The target is MJ1514, a putative gamma-glutamylcyclotransferase from Methanocaldococcus jannaschii.

Target sequence: MEYVFVYGSLRKGFWNHEPYLKNSKFIGKGKTKEKYAMYVNIIPYVVENEKISHIVGEVYEVDEKTLKRIDCLEGHPDYYRRKKVSIILDSGKEIEAWLYFYPESCGILVESGDYKDYRG

Starting nanobody, numbered sequentially along the chain: QGQLVESGGGLVQPGGSLRLSCADAGSNFIYYTLGWYRQAPGKERELVARIFPLGKAKYADFVKGRFTISRDNAKSTLYLQMNSLKPEDTAMYYCAKWGGPNVPDDGLYWGQGTRVTVSA

Structure prediction before any mutation:
Amino acid sequence: MEYVFVYGSLRKGFWNHEPYLKNSKFIGKGKTKEKYAMYVNIIPYVVENEKISHIVGEVYEVDEKTLKRIDCLEGHPDYYRRKKVSIILDSGKEIEAWLYFYPESCGILVESGDYKDYRG
Amino acid sequence: QGQLVESGGGLVQPGGSLRLSCADAGSNFIYYTLGWYRQAPGKERELVARIFPLGKAKYADFVKGRFTISRDNAKSTLYLQMNSLKPEDTAMYYCAKWGGPNVPDDGLYWGQGTRVTVSA
Repeated sequence: MEYVFVYGSLRKGFWNHEPYLKNSKFIGKGKTKEKYAMYVNIIPYVVENEKISHIVGEVYEVDEKTLKRIDCLEGHPDYYRRKKVSIILDSGKEIEAWLYFYPESCGILVESGDYKDYRG
Repeated sequence: QGQLVESGGGLVQPGGSLRLSCADAGSNFIYYTLGWYRQAPGKERELVARIFPLGKAKYADFVKGRFTISRDNAKSTLYLQMNSLKPEDTAMYYCAKWGGPNVPDDGLYWGQGTRVTVSA
């Protein structure tokens, strides 16, 4: 079992949530402990080397099959590339989870770090 | 349901070229990852190329620079330019889309395919 932090189309209420995560355990809402940058061009891209905001998202516990399906969706490692990062859950608990990073800024900066704030 | 219609297949001599097209009659084309798969008689369907929403392409190793995948978001159309065709490229070619809104739980919409035959 692995923890995945989702910040875009996989979040509850977005179009990839049900196809990929409906059978996975929701752990909690949270933000990244470290600051990164969220850019949006159609979908969000989190860039590791820019320190703008704590990225807002959700943590799910996933099995190996589900992680492989998400890797395929995200094009890991050729499109997004995942790394483990620290997440501060809304409860205050700290947890390590996989976050899918993109190597380049692309599109419009969402200064809040929350894809829900994007007005495209 | 999203409807994918392939065209452009045919009979071609070794070394020749073909351009496959795949029109998406559905909505939300810009959100999808798109791909071309092929299936030769008696073989499993295999990925040929995929193209992500920002236009980055990934190719199977056997392509070796001979094919180019592209997308035209304004026309909701996916293309595969196939050059330097070889007899082993003979197969049914299918387009597919995934990762966008209204995708079934098992992940992919498929077209009906277009036949490519490479023979002397």

Every verdict on binding here comes from a prediction, and the structures too are computed rather than measured.

## Arginine in place of Ile30

The binder's Ile30, in CDR1, rests against the target's Ile42. Would arginine here be worth keeping? Not especially; predicted binding barely changes. Arg30 only grazes Ile42, while the binder's Trp98 picks up the target's Leu73. The original hydrophobic contact seems dispensable, and the starting design remains the incumbent.

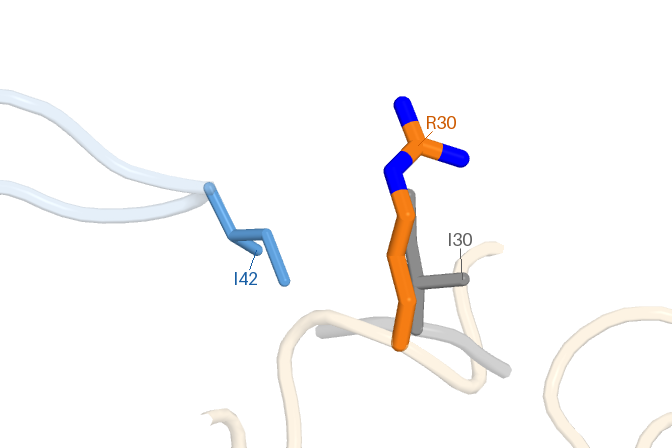
Arginine (orange) in place of the binder's Ile30 (gray), with the target's Ile42 in blue. Each close-up shows one of several predicted models, with close polar atoms joined by dashes; a bond that most other predictions lack is treated as absent in the text.

## Proline in place of Gly100

Gly100, in the binder's CDR3, brushes the target's Trp15 and Asn16. Is proline here harmful or helpful? Very harmful, according to the prediction. The mutant cannot be placed reliably on the target. Proline restricts the backbone far more than glycine does, so it may deny the loop a shape it needs.

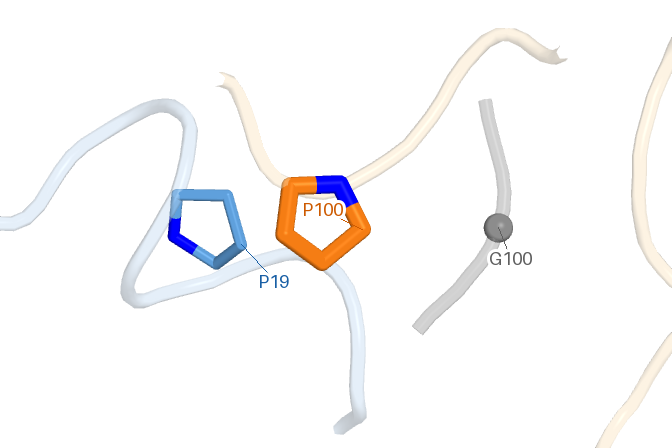
Proline in place of Gly100 near the target's Pro19, with the old binder laid onto the new pose.

## Threonine in place of Leu54, methionine in place of Gly99

The binder's Leu54, in CDR2, nestles among the target's Asn41, Tyr45, Tyr79, Tyr102 and Cys106, and its backbone hydrogen-bonds to Tyr79. In CDR3, the backbone of Gly99 bonds to the target's Trp15 and Asn16. With threonine and methionine here, would binding get stronger? No, it is predicted to weaken sharply. No trustworthy pose emerges to explain the loss, and either swap could be responsible.

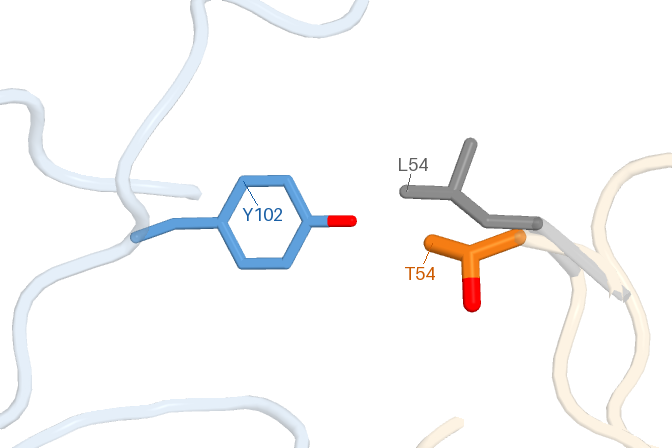
Threonine in place of Leu54 near the target's Tyr102, with the old binder laid onto the new pose.

## Isoleucine in place of Leu54

This mutant changes only the binder's Leu54, in its tyrosine-lined pocket. Before isoleucine goes on the order sheet, does it hurt binding? No, it is essentially neutral in the model. Ile54 keeps most of the pocket contacts, losing the target's Tyr102 and the backbone bond to Tyr79. A hydrophobic side chain of the same size appears to serve about as well.

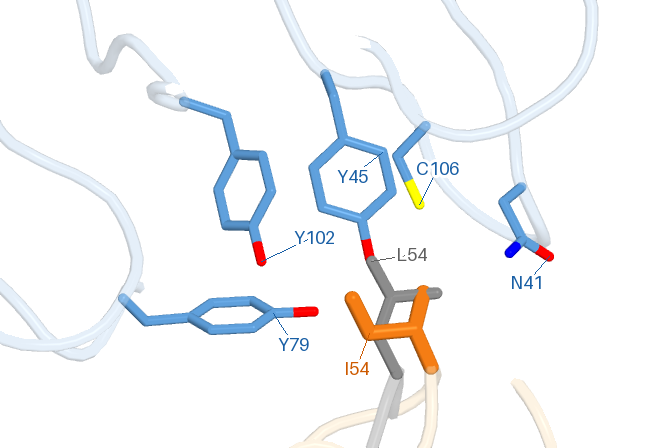
Isoleucine in place of Leu54, among the target's Asn41, Tyr45, Tyr79, Tyr102 and Cys106.

## Serine in place of Pro53, methionine in place of Leu54

The binder's Pro53 leans on the target's Tyr79, beside the pocket that Leu54 fills. Should serine and methionine here count as a gain-of-binding mutant? No, the pair loses predicted binding. Ser53 makes only glancing contacts, while Met54 reaches the whole pocket but lacks the backbone bond to Tyr79. A looser hold on that tyrosine may contribute, though the swaps cannot be judged separately.

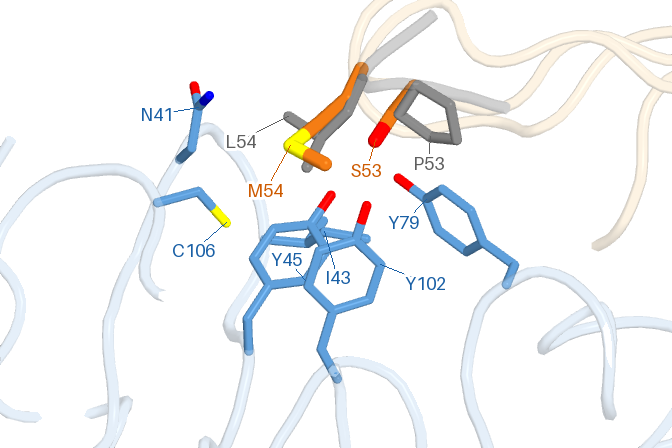
Serine and methionine in place of Pro53 and Leu54, near the target's Ile43, Tyr45, Tyr79 and Tyr102.

## Tyrosine in place of Leu54

Does tyrosine reduce binding when it takes the binder's Leu54 spot among the target's Tyr45, Tyr79 and Tyr102? Yes, computed binding falls. Tyr54 gains a hydrogen bond to Tyr102, but the pose shifts, and the binder's Lys56 and Lys58 lose some of their contact with the target's Asp78. The ring may be too large to fit without displacing CDR2.

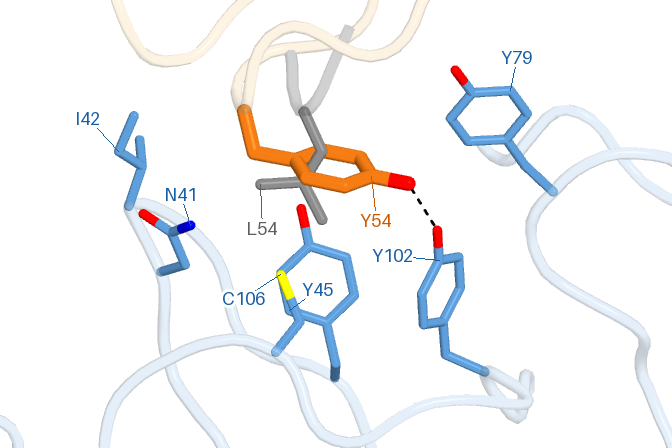
Tyrosine in place of Leu54, near the target's Tyr45, Tyr79, Tyr102 and Cys106.

## Phenylalanine in place of Pro101

Pro101, in the binder's CDR3, lies against the target's Trp15. Would phenylalanine be worth adopting? Not particularly; modelled binding hardly moves. Phe101 touches the target's Phe14 and Trp15 and forms a backbone-to-backbone hydrogen bond with the latter. The binder's Gly99 loses its own backbone bonds, so gains and losses may cancel.

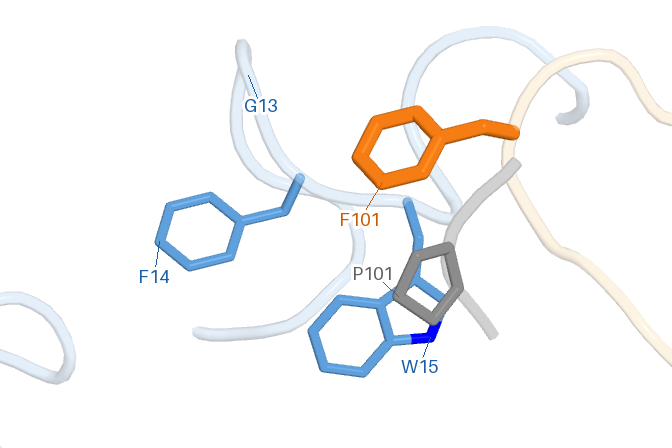
Phenylalanine in place of Pro101 near the target's Gly13, Phe14 and Trp15, with the old binder laid onto the new pose.

## Tryptophan in place of Pro101

Is tryptophan harmful or helpful where the binder's Pro101 meets the target's Trp15? Neither, the prediction suggests. Trp101 merely skims the target's Trp15 and Pro19, while the binder's Tyr32 settles against Trp15 and its Arg50 forms a salt bridge with the target's Asp78. Extra aromatic surface at position 101 seems to buy little.

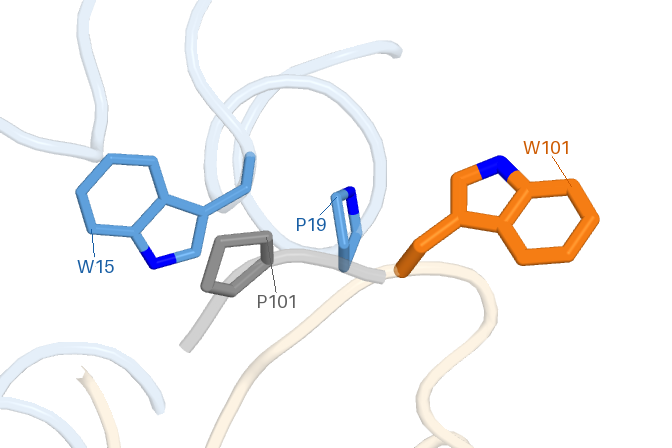
Tryptophan in place of Pro101 near the target's Trp15 and Pro19, with the old binder laid onto the new pose.

## Isoleucine in place of Asp105

The binder's Asp105, in CDR3, forms a salt bridge with the target's Lys22. If it became isoleucine, would binding get stronger? No, it is expected to stay about the same. Ile105 lies against the target's Glu18 and Lys22. Salt bridges often contribute little where water competes for the charges, which may be why simple packing can substitute.

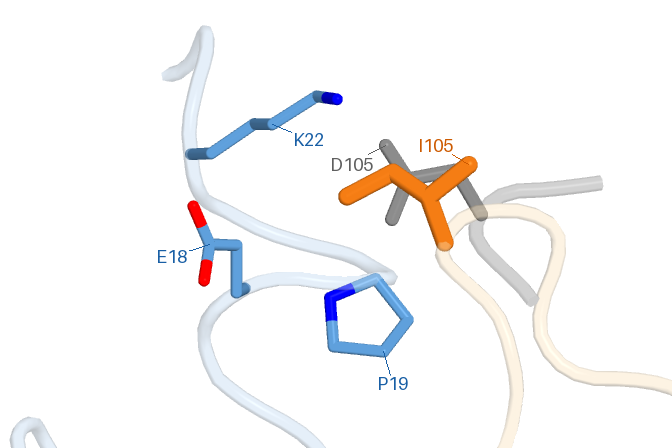
Isoleucine in place of Asp105, beside the target's Glu18, Pro19 and Lys22.

## Histidine in place of Leu54

Histidine brings a polar ring to the binder's Leu54 site, among the target's Asn41, Cys106 and tyrosines. Would ordering this mutant cost any binding? No, it is predicted to be essentially neutral. His54 gives up Asn41 and the backbone bond to the target's Tyr79, but hydrogen-bonds to its Tyr102. The pocket seems to accept a compact ring more readily than tyrosine.

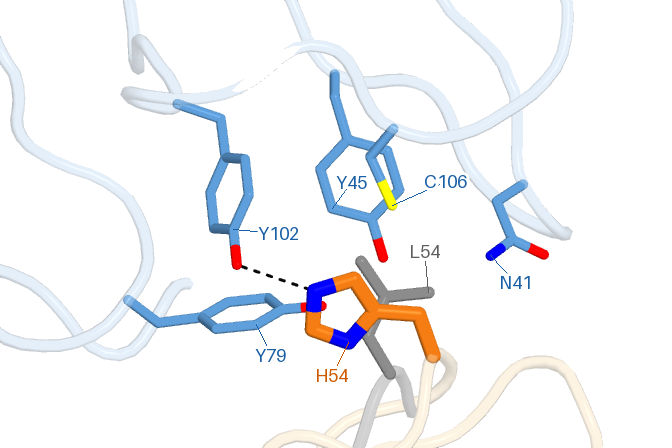
Histidine in place of Leu54, among the target's Asn41, Tyr45, Tyr79, Tyr102 and Cys106.

## Aspartate in place of Asn102

The binder's Asn102, in CDR3, has no lasting contact with the target. Is aspartate a gain-of-binding swap? No, its computed effect is neutral. Asp102 finds no steady partner either, so the new charge probably has little to act on.

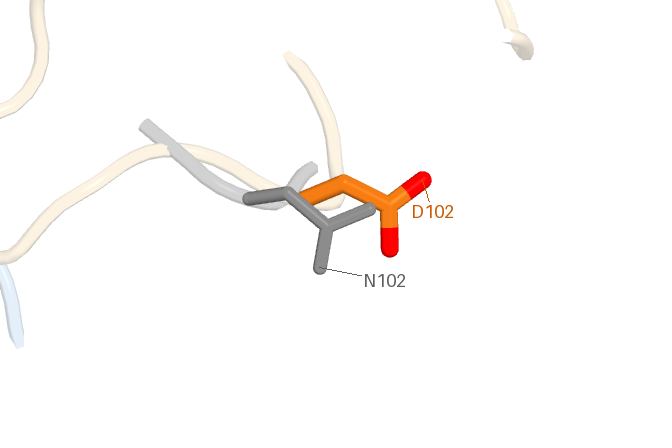
Aspartate in place of Asn102, with no target residue close enough to draw.

## Asparagine in place of Phe52, methionine in place of Lys58

In the binder's CDR2, Phe52 sits against the target's Gly75 and Tyr79, and Lys58 forms a salt bridge with its Asp78. Do asparagine and methionine here reduce binding? Yes, predicted binding drops. The model offers no dependable pose. Removing an aromatic ring and a positive charge plausibly loosens CDR2, but the share of each is unknown.

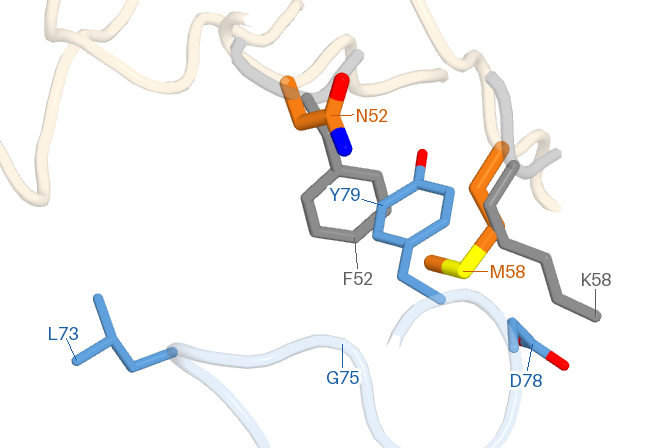
Asparagine and methionine in place of Phe52 and Lys58, near the target's Leu73, Gly75, Asp78 and Tyr79.

## Histidine in place of Pro53

The incumbent is still the starting design, with its Pro53 against the target's Tyr79. Would histidine there be worth keeping? Yes, predicted binding improves, and this mutant becomes the incumbent. His53 makes its contact with the target's Ile43 instead. That contact may help, as may freeing the backbone from proline's ring.

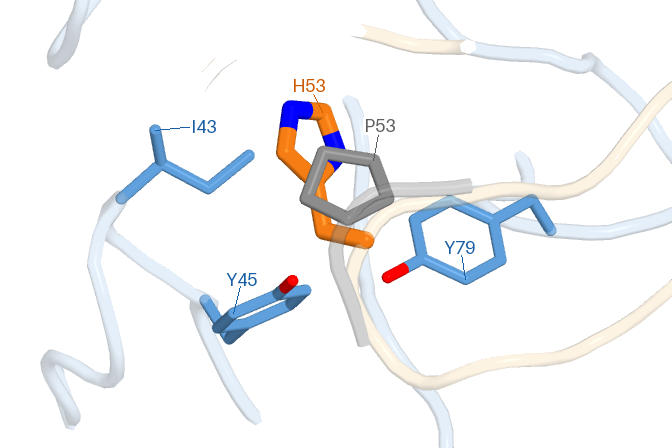
Histidine in place of Pro53, beside the target's Ile43, Tyr45 and Tyr79.

## Serine in place of Thr33

The binder's Thr33, in CDR1, just reaches the target's Leu73. Is serine harmful or helpful? Helpful, by the prediction, so Ser33 joins His53 in the incumbent. Its contact with Leu73 stays faint, while the binder's Arg50 gains a hydrogen bond to the backbone of the target's Cys72. That bond also appears in neutral and poorer mutants, so the contacts leave this gain unexplained.

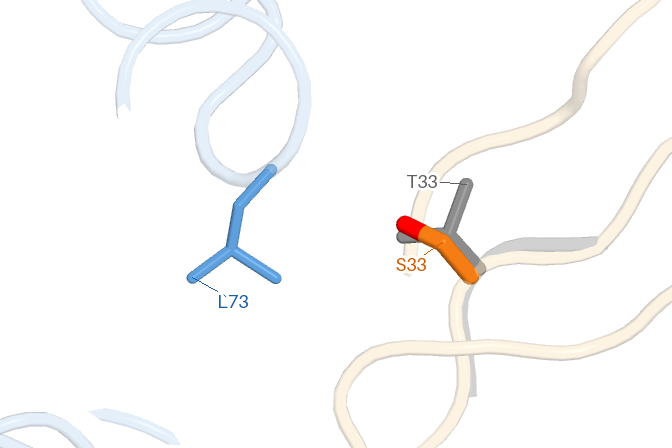
Serine in place of Thr33, beside the target's Leu73.

## Valine in place of Ile30

The binder's Ile30 still rests on the target's Ile42. Would trimming it to valine strengthen binding? No, modelled binding stays about level, and the incumbent stands. Val30 keeps the Ile42 contact, suggesting that the extra carbon matters little.

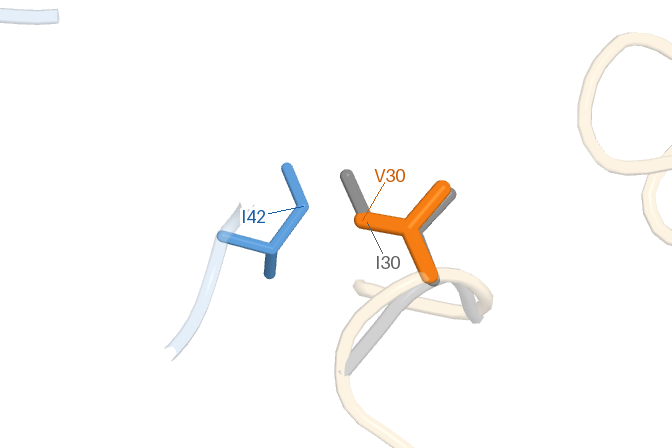
Valine in place of Ile30, beside the target's Ile42.

## Phenylalanine in place of both His53 and Trp98

The binder's His53 touches the target's Ile43, while Trp98, in CDR3, lightly brushes the target's Tyr20, Cys72 and Leu73. Before ordering phenylalanine at both sites, should we expect binding to suffer? No, predicted binding improves greatly, and both swaps enter the incumbent.

Phe53 lies against the target's Ile43 and Tyr79 and takes over the backbone bond to Tyr79 from the binder's Leu54. Phe98 settles on Cys72. Elsewhere, the binder's Tyr32 meets the target's Trp15, and its Arg50 bonds to the backbone of Leu73. Nonpolar rings of this size may fit these largely hydrophobic patches better, but this mutant cannot tell us which swap matters more.

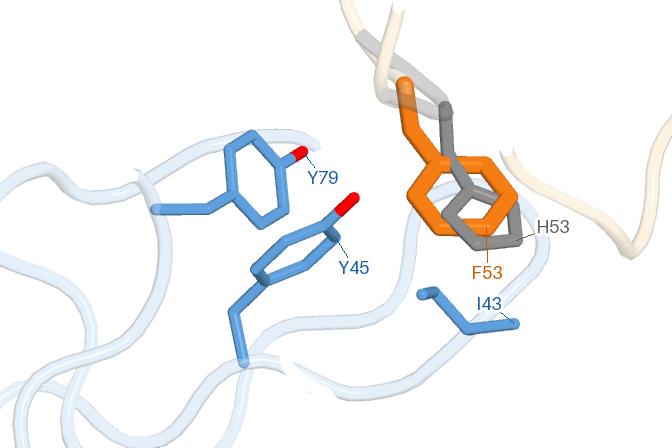
Phenylalanine in place of His53, beside the target's Ile43, Tyr45 and Tyr79.

## Alanine in place of Phe53, arginine in place of Lys58

The binder's Phe53 spans the target's Ile43 and Tyr79, and its Lys58 pairs with the target's Asp78. Do alanine and arginine make a gain-of-binding mutant? No, the predicted effect is neutral, and neither is kept. Ala53 makes only faint contacts, but Arg58 keeps the salt bridge and adds a hydrogen bond to the backbone of Asp78. The binder's Leu54 also regains Tyr79. These gains may offset the missing ring, or the ring may contribute little.

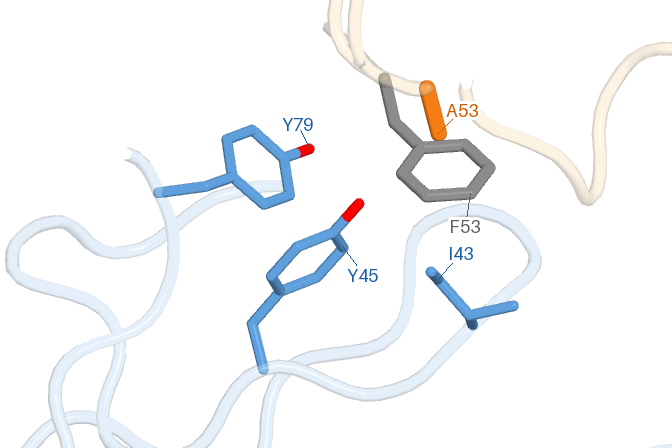
Alanine in place of Phe53, near the target's Ile43, Tyr45 and Tyr79.

## Methionine in place of Phe53

Does methionine reduce binding when it replaces the binder's Phe53 against the target's Ile43 and Tyr79? No, computed binding holds, and the incumbent is unchanged. Met53 touches both residues, and the backbone bond to Tyr79 returns to the binder's Leu54. Position 53 apparently does not need an aromatic ring.

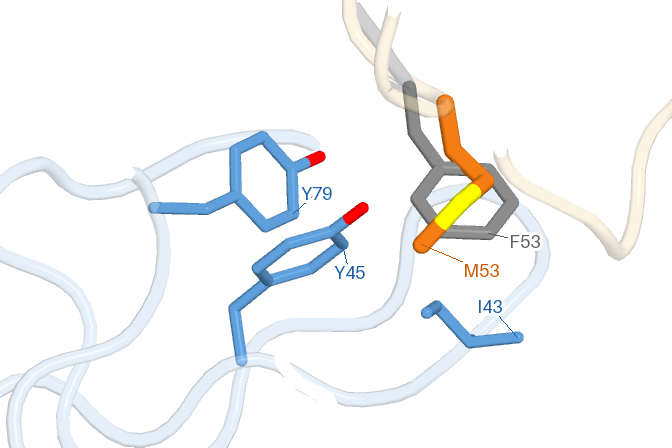
Methionine in place of Phe53, beside the target's Ile43, Tyr45 and Tyr79.

## Isoleucine in place of Val103

Val103, in the binder's CDR3, tucks against the target's Pro19 and Tyr20. Would isoleucine be worth adopting? No, predicted binding declines steeply. Ile103 keeps Pro19 but loses Tyr20, and the binder's Ile30 and Tyr32 lose the target's Ile42 and Trp15, respectively. The site may be so snug that an extra carbon disturbs CDR1 as well.

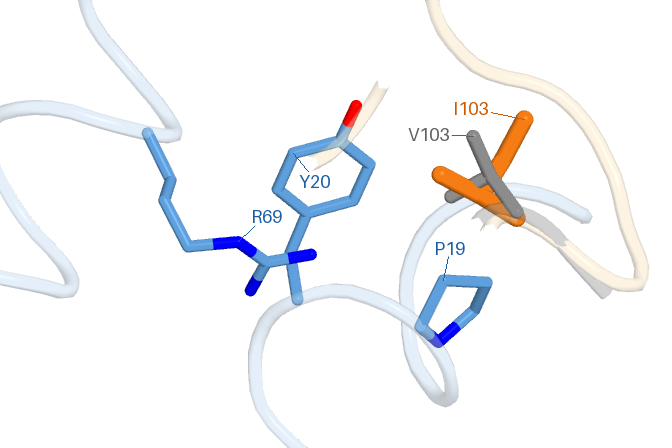
Isoleucine in place of Val103, near the target's Pro19, Tyr20 and Arg69.

## What this target wants

The best design carries serine in place of Thr33 and phenylalanine in place of both Pro53 and Trp98. It is predicted to bind far better than the starting nanobody, with a confidently modelled interface.

Final sequence: QGQLVESGGGLVQPGGSLRLSCADAGSNFIYYSLGWYRQAPGKERELVARIFFLGKAKYADFVKGRFTISRDNAKSTLYLQMNSLKPEDTAMYYCAKFGGPNVPDDGLYWGQGTRVTVSA

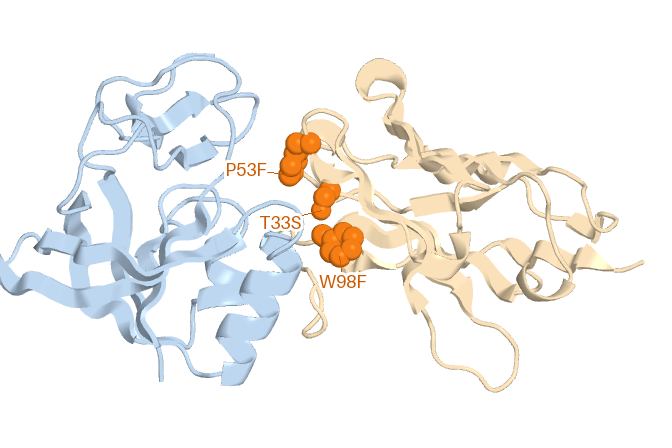
The final complex, with the target pale blue, the binder pale orange and the side chains that differ from the start as orange spheres.

The predictions favor a CDR2 that gathers hydrophobic side chains around the target's Tyr79, with a positive charge facing its Asp78. That means keeping the binder's Phe52 along with lysine or arginine at 58, though these positions are only tested in double mutants. At 53, histidine beats proline, and phenylalanine and methionine do about equally well in the final setting; all three reach the target's Ile43. Position 54 suits a medium-sized residue such as leucine, isoleucine or histidine.

In CDR3, the predictions favor glycine at 100 beside the target's Asn16, and valine at 103 against its Pro19 and Tyr20. The binder's Phe98, on the target's Cys72, belongs to the pair of swaps with the largest predicted gain. In CDR1, serine is preferred to threonine at 33, while Tyr31 and Tyr32 lie against the target's Trp15. Binder positions 30, 101, 102 and 105 tolerate the swaps tried without benefiting.

The predictions argue against proline at 100, isoleucine at 103 and tyrosine at 54. They also disfavor the binder pairs Thr54 with Met99, Ser53 with Met54, and Asn52 with Met58.